The binder covers a surface of a SnoaL-like domain-containing protein from Actinomycetes that has three parts: a loop with exposed proline and methionine, one face of a helix, and a pair of strands joined by a turn. Nonpolar patches lie among charged and polar side chains.

Target sequence: MTSQDDVALVLGAYEAWERGDIDAAVAPMHPDIVWIEPEEFPMRGERRGPAAVHEYLDASRKGWREMRSQRRASVVGDTVEIAHHLEGVLLDGTPNTVDVVDVFTVRDGQVVRMEAYCR

Starting minibinder, 79 residues: RFKEIIEELLELFEELREAIKEKKPDEEVEEALEDASDKLSDIEDNVDDDDDDDDIFVFFFFLSQKFAYIRRKIRKMKK

Modelled complex:
């Protein structure tokens, strides 16, 4: 697969997550995927396998009452980096903004690792 | 399983309580922190083994983000 195919794969997963289709969001994940959220988050740390990631992604989508997602992709070495900006309101109306960089490693058309960093 | 998440949220709450002490009072931020603390206490008192795991994870994510929002507000406050 080419670097642009990898970018399209990753961006497609964000589109699926944004619409609430978490099955589609995890579909490109390798069974042994390692998914790492930043230490700054209370639900931080490492998750392994698509089922654990599915649980987190489902919660992270449903925790917003209203949300807009903006993504900017770049290829850095053998990774796809997504600058992800989220803004909206949480379930109780609290305004919220998230800025992270999600670093994806893709192998043979499957996502094998994601590591997020707060920005 | 929920114990670790609750402990992480309690640690974050204590961090924010200490951080806010070094800032000039801001009623809006203090009320937001108190509201988040109340919500955390409600979950801590009411979570049991029979609760629906999916709904609880959604609430933990929401609460995590609410504390993170408050943290950003506190960091912008004047000493």
């Amino acid at each position: 697969m080419t670097s642009q195919d990898d970018v399209a794969l990753v961006l497609g997963a964000y589109e699926a997550w944004e619409r609430g289709d978490i099955d589609a969001a995890v579909a490109p994940m390798h069974p042994d995927i390692v998914w790492i959220e930043p230490e700054e988050f209370p639900m931080r740390g490492e998750r392994r396998g698509p089922a654990a990631v599915h649980e987190y992604l489902d919660a992270s989508r449903k925790g917003w009452r209203e949300m807009r997602s903006q993504r900017r992709a770049s290829v850095v070495g053998d990774t796809v980096e997504i600058a992800h900006h989220l803004e909206g309101v949480l379930l109780d109306g609290t305004p919220n903004t998230v800025d992270v960089v999600d670093v994806f490693t893709v192998r043979d058309g499957q996502v094998v690792r994601m590591e997020a960093y707060c920005r | 399983r929920f114990k670790e998440i609750i402990e992480e949220l309690l640690e974050l709450f204590e961090e924010l309580r200490e951080a806010i002490k070094e800032k000039k009072p801001d009623e809006e931020v203090e009320e937001a922190l108190e509201d988040a603390s109340d919500k955390l206490s409600d979950i801590e008192d009411n979570v049991d083994d029979d609760d629906d795991d999916d709904d609880i994870f959604v609430f933990f994510f929401f609460l995590s983000q609410k504390f993170a929002y408050i943290r950003r507000k506190i960091r912008k406050m004047k000493k």

The binder's third helix lies across all three parts, while its first helix meets the target loop at P42, M43 and R44. All structures and binding outcomes here come from computation, and none from measurement. Each mutant is compared with the parent sequence, meaning the best design at that point.

## Mutant 1: position 57

With F to L at position 57 in place, the binder is predicted to bind better. This third-helix residue keeps its contact with target E55 but leaves target M43, and binder E8 gains a hydrogen bond to the M43 backbone. An aromatic ring appears unnecessary beside the acidic E55. The swap is carried forward.

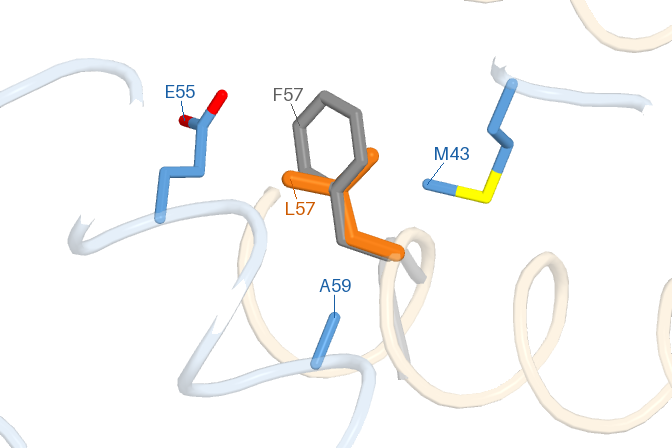
F to L at position 57, with the old side chain in gray, the new one in orange, and target M43, E55 and A59 in blue. Only one of the repeated predictions is pictured each time, with dashes for its possible hydrogen bonds; the discussion ignores those that don't recur across predictions.

## Mutant 2: positions 61 and 68

From what the model says, F to Y at position 61 with A to M at position 68 likely enhances binding. Binder F61 touches target A59 and S60, whereas tyrosine also reaches F41, M43, Y56 and G63. Binder A68 has no steady partner, while the longer methionine lies against target E40, F41 and P42. Either could help by burying more surface, and both join the parent sequence.

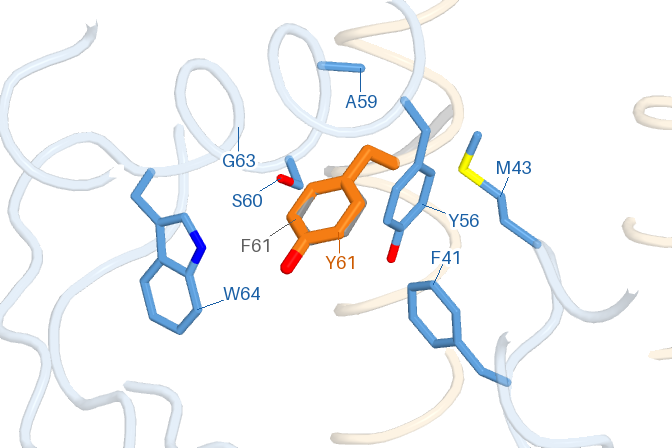
F to Y at position 61, among target F41, M43, Y56, A59, S60, G63 and W64.

## Mutant 3: positions 8, 17 and 57

Together, E to R at position 8, R to G at position 17 and L to R at position 57 seem to help predicted binding. Binder R57 adds a salt bridge to target E55 and contact with A59. On the first helix, binder R8 hydrogen bonds to the target P42 backbone, despite the positive target R44 nearby. Position 17 stays off the interface. The new polar bonds may explain the gain, though no swap is isolated. All three are kept.

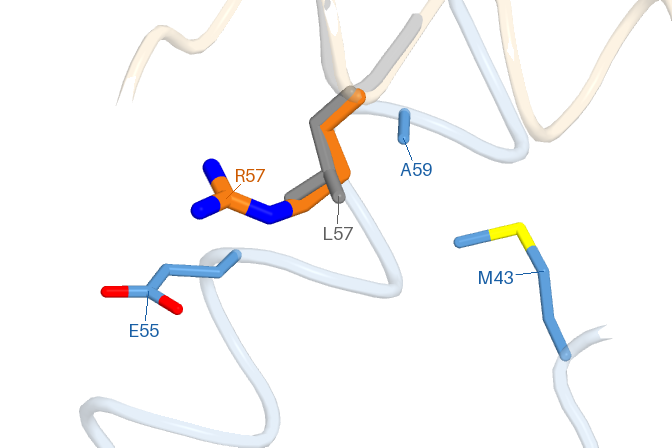
L to R at position 57, beside target M43, E55 and A59.

## Mutant 4: position 62

With F to Y at position 62, the binder is expected to bind about as well as before. Both rings rest on target L90, L91 and D92. The added hydroxyl hydrogen bonds to D92, perhaps only replacing bonds to water. The parent sequence keeps F62.

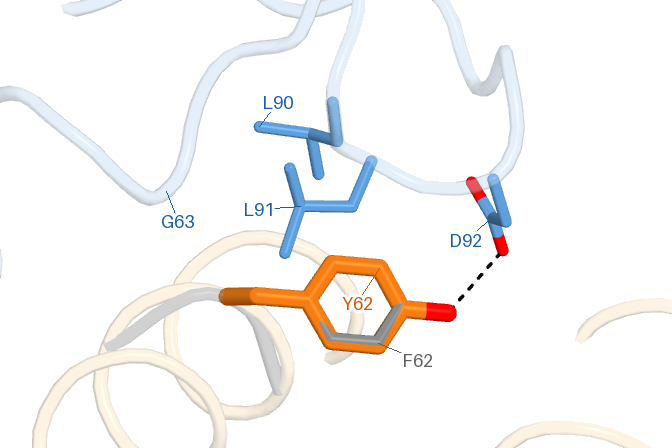
F to Y at position 62, near target G63, L90, L91 and D92.

## Mutant 5: positions 9, 60 and 72

The model suggests that L to I at position 9, F to I at position 60 and R to K at position 72 greatly diminish binding. Binder position 9 loses target P42, while I60 sits more firmly on target M43. Lysine keeps arginine's hydrogen bond to the target T97 backbone but drops the one to N96, possibly because it lacks the forked tip. Even conservative swaps can remove contacts. None is kept.

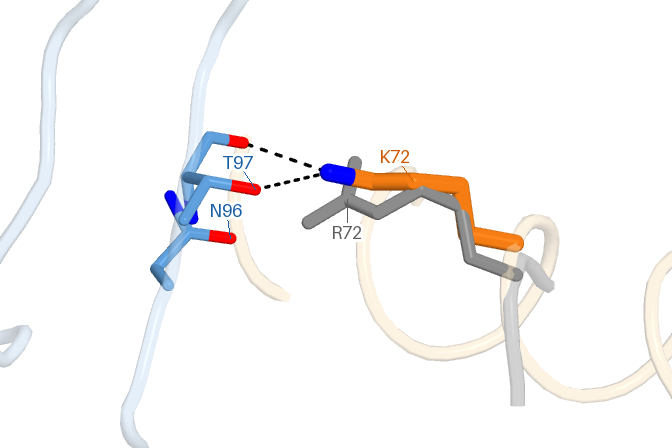
R to K at position 72, beside target N96 and T97.

## Mutant 6: positions 62 and 71

Pairing F to Q at position 62 with R to H at position 71 seems to hurt predicted binding badly. Glutamine hydrogen bonds to the backbone of target L91 and D92 but leaves L90, and histidine loses a faint contact with target E40. Binder Y69 and R72 also lose contacts along the target strand. Polar bonds may be a poor exchange for a ring covering leucines. The parent sequence stands.

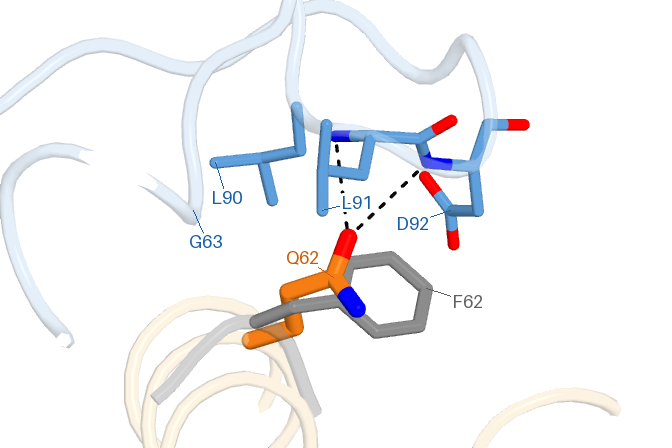
F to Q at position 62, near target G63, L90, L91 and D92.

## Mutant 7: positions 65 and 72

With Q to L at position 65 and R to H at position 72, the binder is predicted to bind far worse. Leucine stays on target L90, adds W64, and bonds to N96 only through backbone. Histidine loses both of arginine's hydrogen bonds, to target N96 and T97. As in mutant 5, a weaker hold on this strand is a possible cause. Both swaps are dropped.

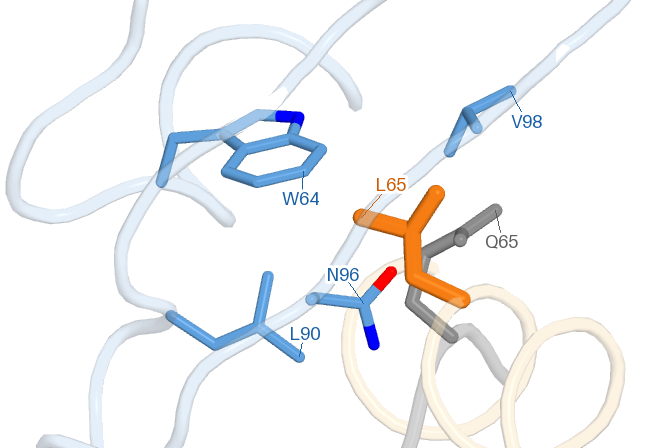
Q to L at position 65, among target W64, L90, N96 and V98.

## Mutant 8: positions 61 and 69

According to the model, Y to D at position 61 with Y to N at position 69 likely weakens binding severely. In the parent sequence, Y61 nestles between target M43 and the target helix and hydrogen bonds to W64, while Y69 covers target T94 and P95. The mutant cannot be placed reliably, so its contacts are unknown. Small polar groups presumably cannot replace the rings' broad surfaces. Both tyrosines stay.

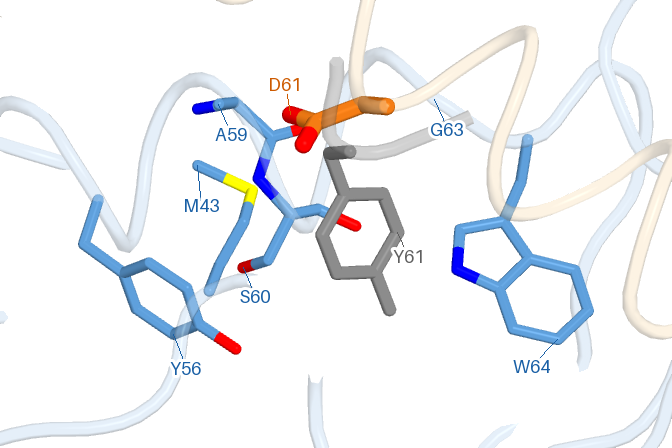
Y to D at position 61, overlaid on the parent sequence's pose, with target M43, Y56, A59, S60, G63 and W64.

## Mutant 9: positions 5 and 71

Combining I to M at position 5 with R to L at position 71 seems very damaging to computed binding. Methionine meets target M43, as isoleucine does, and leucine gives up a glancing contact with target E40. Elsewhere, binder Y61 loses target Y56, and binder E11 gains a salt bridge to target R44. These modest shifts do not explain so large a drop. Neither swap is kept.

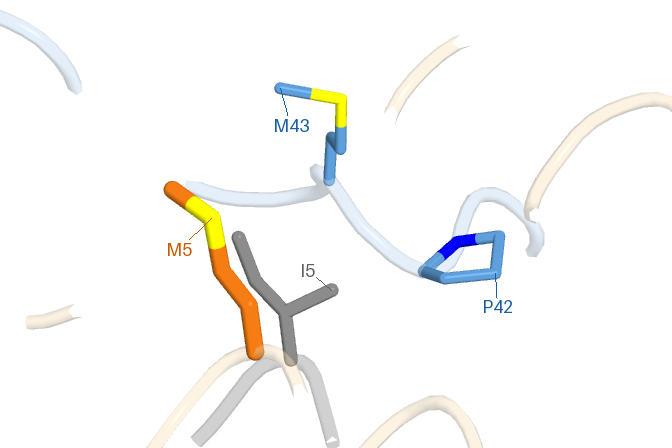
I to M at position 5, beside target P42 and M43.

## Mutant 10: positions 57 and 65

With R to P at position 57 and Q to M at position 65, predicted binding is about the same. Proline still touches target E55 but forms no salt bridge; binder R1 supplies one instead and may compensate. Methionine stays against target L90 without the hydrogen bond to N96. Neither original bond looks indispensable in this combination. The parent sequence is unchanged.

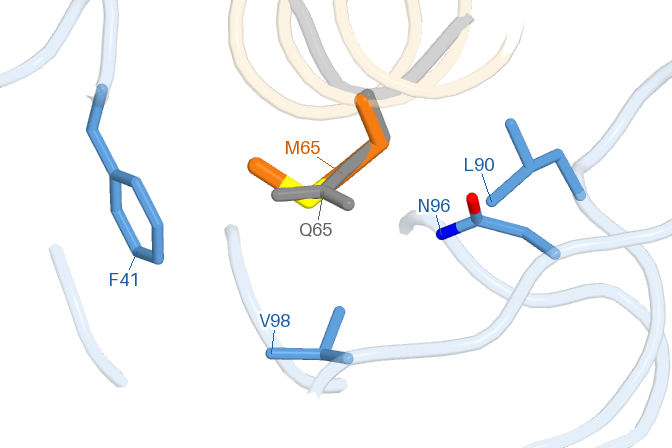
Q to M at position 65, among target F41, L90, N96 and V98.

## Mutant 11: positions 5, 69 and 71

In the model, I to V at position 5, Y to E at position 69 and R to Q at position 71 diminish binding sharply. The shorter valine no longer reaches target M43. Glutamate only grazes target P95 and N96, where tyrosine lies across T94 and P95. Glutamine, like arginine, just brushes target E40. Lost packing at two sites is a reasonable explanation, and the swaps are discarded.

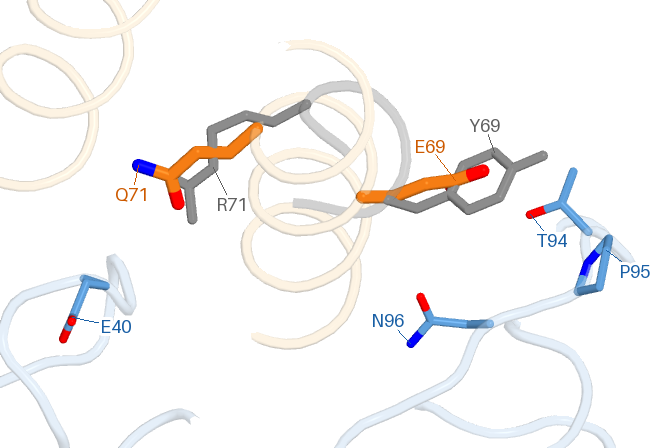
Y to E at position 69 and R to Q at position 71, with target E40, T94, P95 and N96.

## Mutant 12: position 71

On its own, R to H at position 71 seems not to matter for predicted binding. The faint contact with target E40 disappears at no evident cost. This points to the glutamine at binder position 62 as the main problem in mutant 6. The parent sequence retains R71.

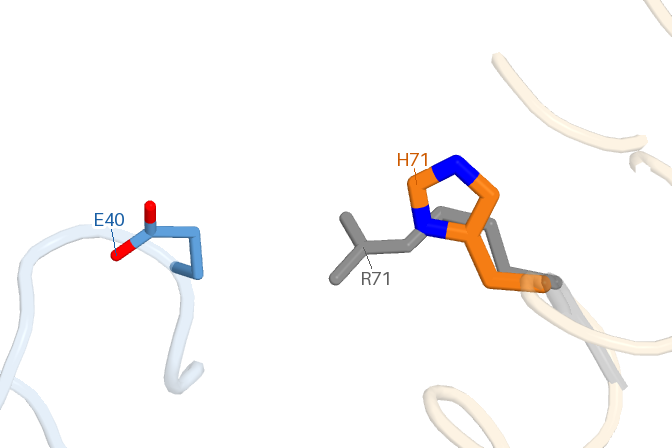
R to H at position 71, near target E40.

## Mutant 13: position 12

With L to Y at position 12, the binder is expected to bind worse. On the first helix, tyrosine makes fuller contact with target P42 than leucine does, but binder R8 stops resting on that proline. The larger ring may crowd a spot that is already covered. L12 stays.

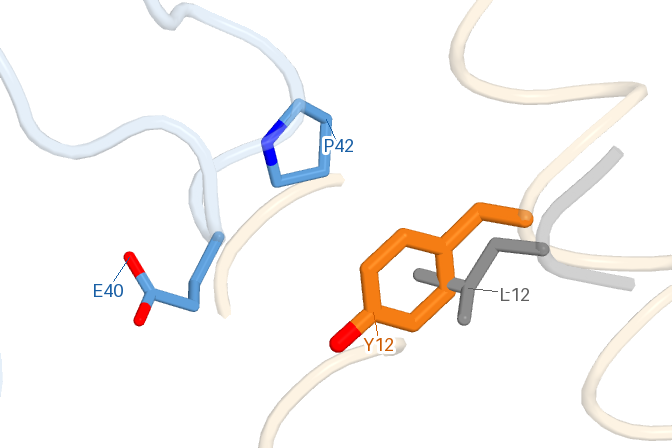
L to Y at position 12, beside target E40 and P42.

## Mutant 14: positions 62, 65 and 66

From what the model says, F to M at position 62, Q to I at position 65 and K to T at position 66 likely diminish binding greatly. Methionine keeps target L90 and L91 but trades D92 for G63. Isoleucine spreads onto target F41, W64 and V98 but forms no hydrogen bond to N96. Threonine loses lysine's salt bridge to target D92 and hydrogen bond to T94. The extra nonpolar contact apparently cannot offset the losses around the turn. Nothing is carried forward.

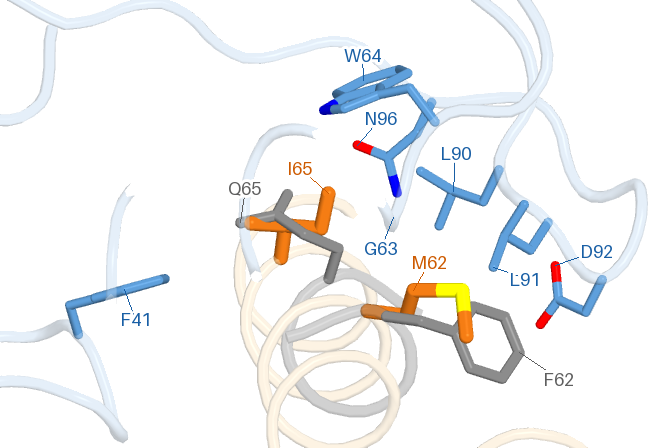
Q to I at position 65 and F to M at position 62, with target F41, G63, W64, L90, L91, D92 and N96.

## Mutant 15: positions 60 and 62

Together, F to L at position 60 and F to V at position 62 seem to hurt modelled binding severely. Binder position 60 only skims target M43 either way. Valine touches target G63 and L90 but misses L91 and D92, suggesting it is too short to span the turn. Binder I5 and R8 also lose contacts with the target loop. Both phenylalanines remain.

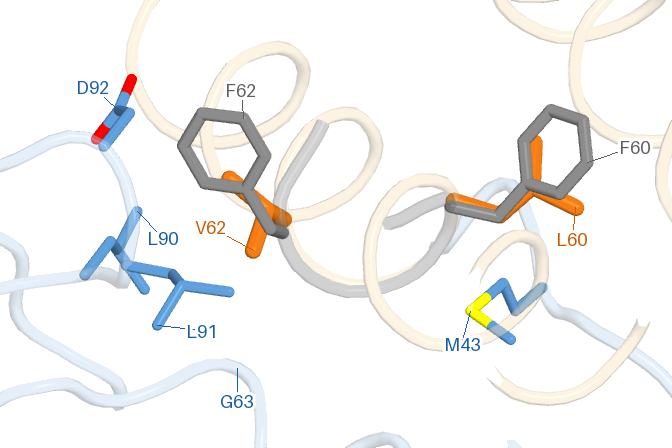
F to V at position 62 and F to L at position 60, with target M43, G63, L90, L91 and D92.

## Mutant 16: positions 52 and 71

With D to P at position 52 and R to M at position 71, the binder is predicted to bind far worse. Binder D52 sits near the like charge of target E55, and binder R71 grazes target E40; neither replacement has a steady partner. The contacts do not account for the loss, though proline might strain the loop before the third helix. Neither swap is adopted.

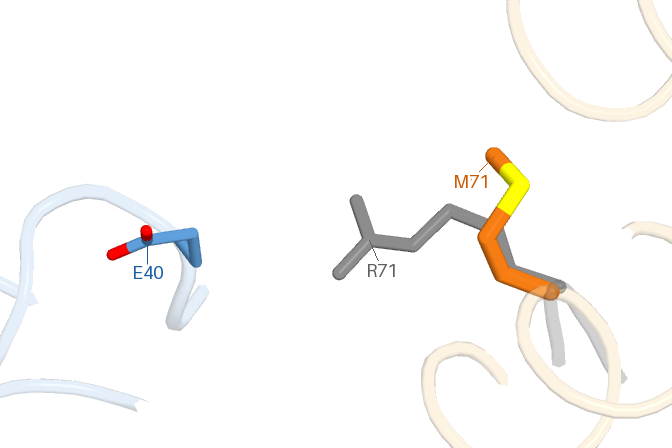
R to M at position 71, near target E40.

## What this target favors

The best design is mutant 3, predicted to bind far better than the start. It carries R8, G17, R57, Y61 and M68.

Final sequence: RFKEIIERLLELFEELGEAIKEKKPDEEVEEALEDASDKLSDIEDNVDDDDDDDDIRVFFYFLSQKFMYIRRKIRKMKK

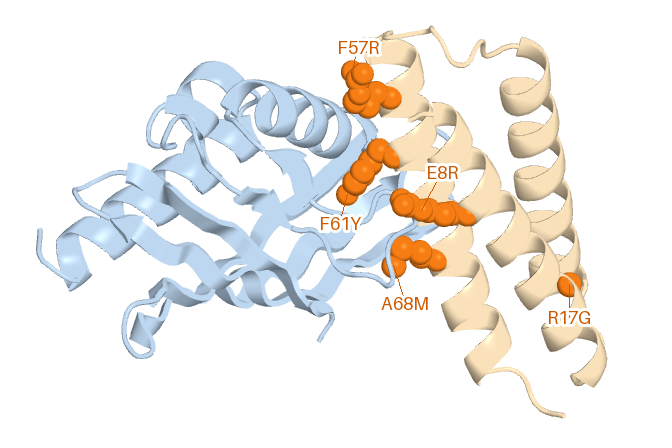
The final complex, with the target pale blue, the binder pale orange, and side chains that differ from the start as orange spheres.

The predictions favor a third helix with large side chains across all three parts of the site. Binder Y61 fills the space between target M43 and the target helix, and binder M68 covers target E40 to P42. Position 62 suits an aromatic ring, F or Y, over target L90 and L91, as does position 69 over target T94 and P95. On the first helix, I5, R8 and L9 hold the target loop.

Around this core, the favored design uses long basic residues: K66 for target D92 and T94, and R72 for target N96 and T97. Most of these preferences are inferred from combined swaps. Binder positions 57 and 65 look more forgiving, since they accept proline and methionine together.

The predictions argue against nonaromatic residues at binder positions 61, 62 and 69, shorter ones at 66 and 72, and tyrosine at 12. Position 71 tolerates histidine, but leucine, glutamine and methionine appear there only in combinations with much worse predicted binding, so they call for caution.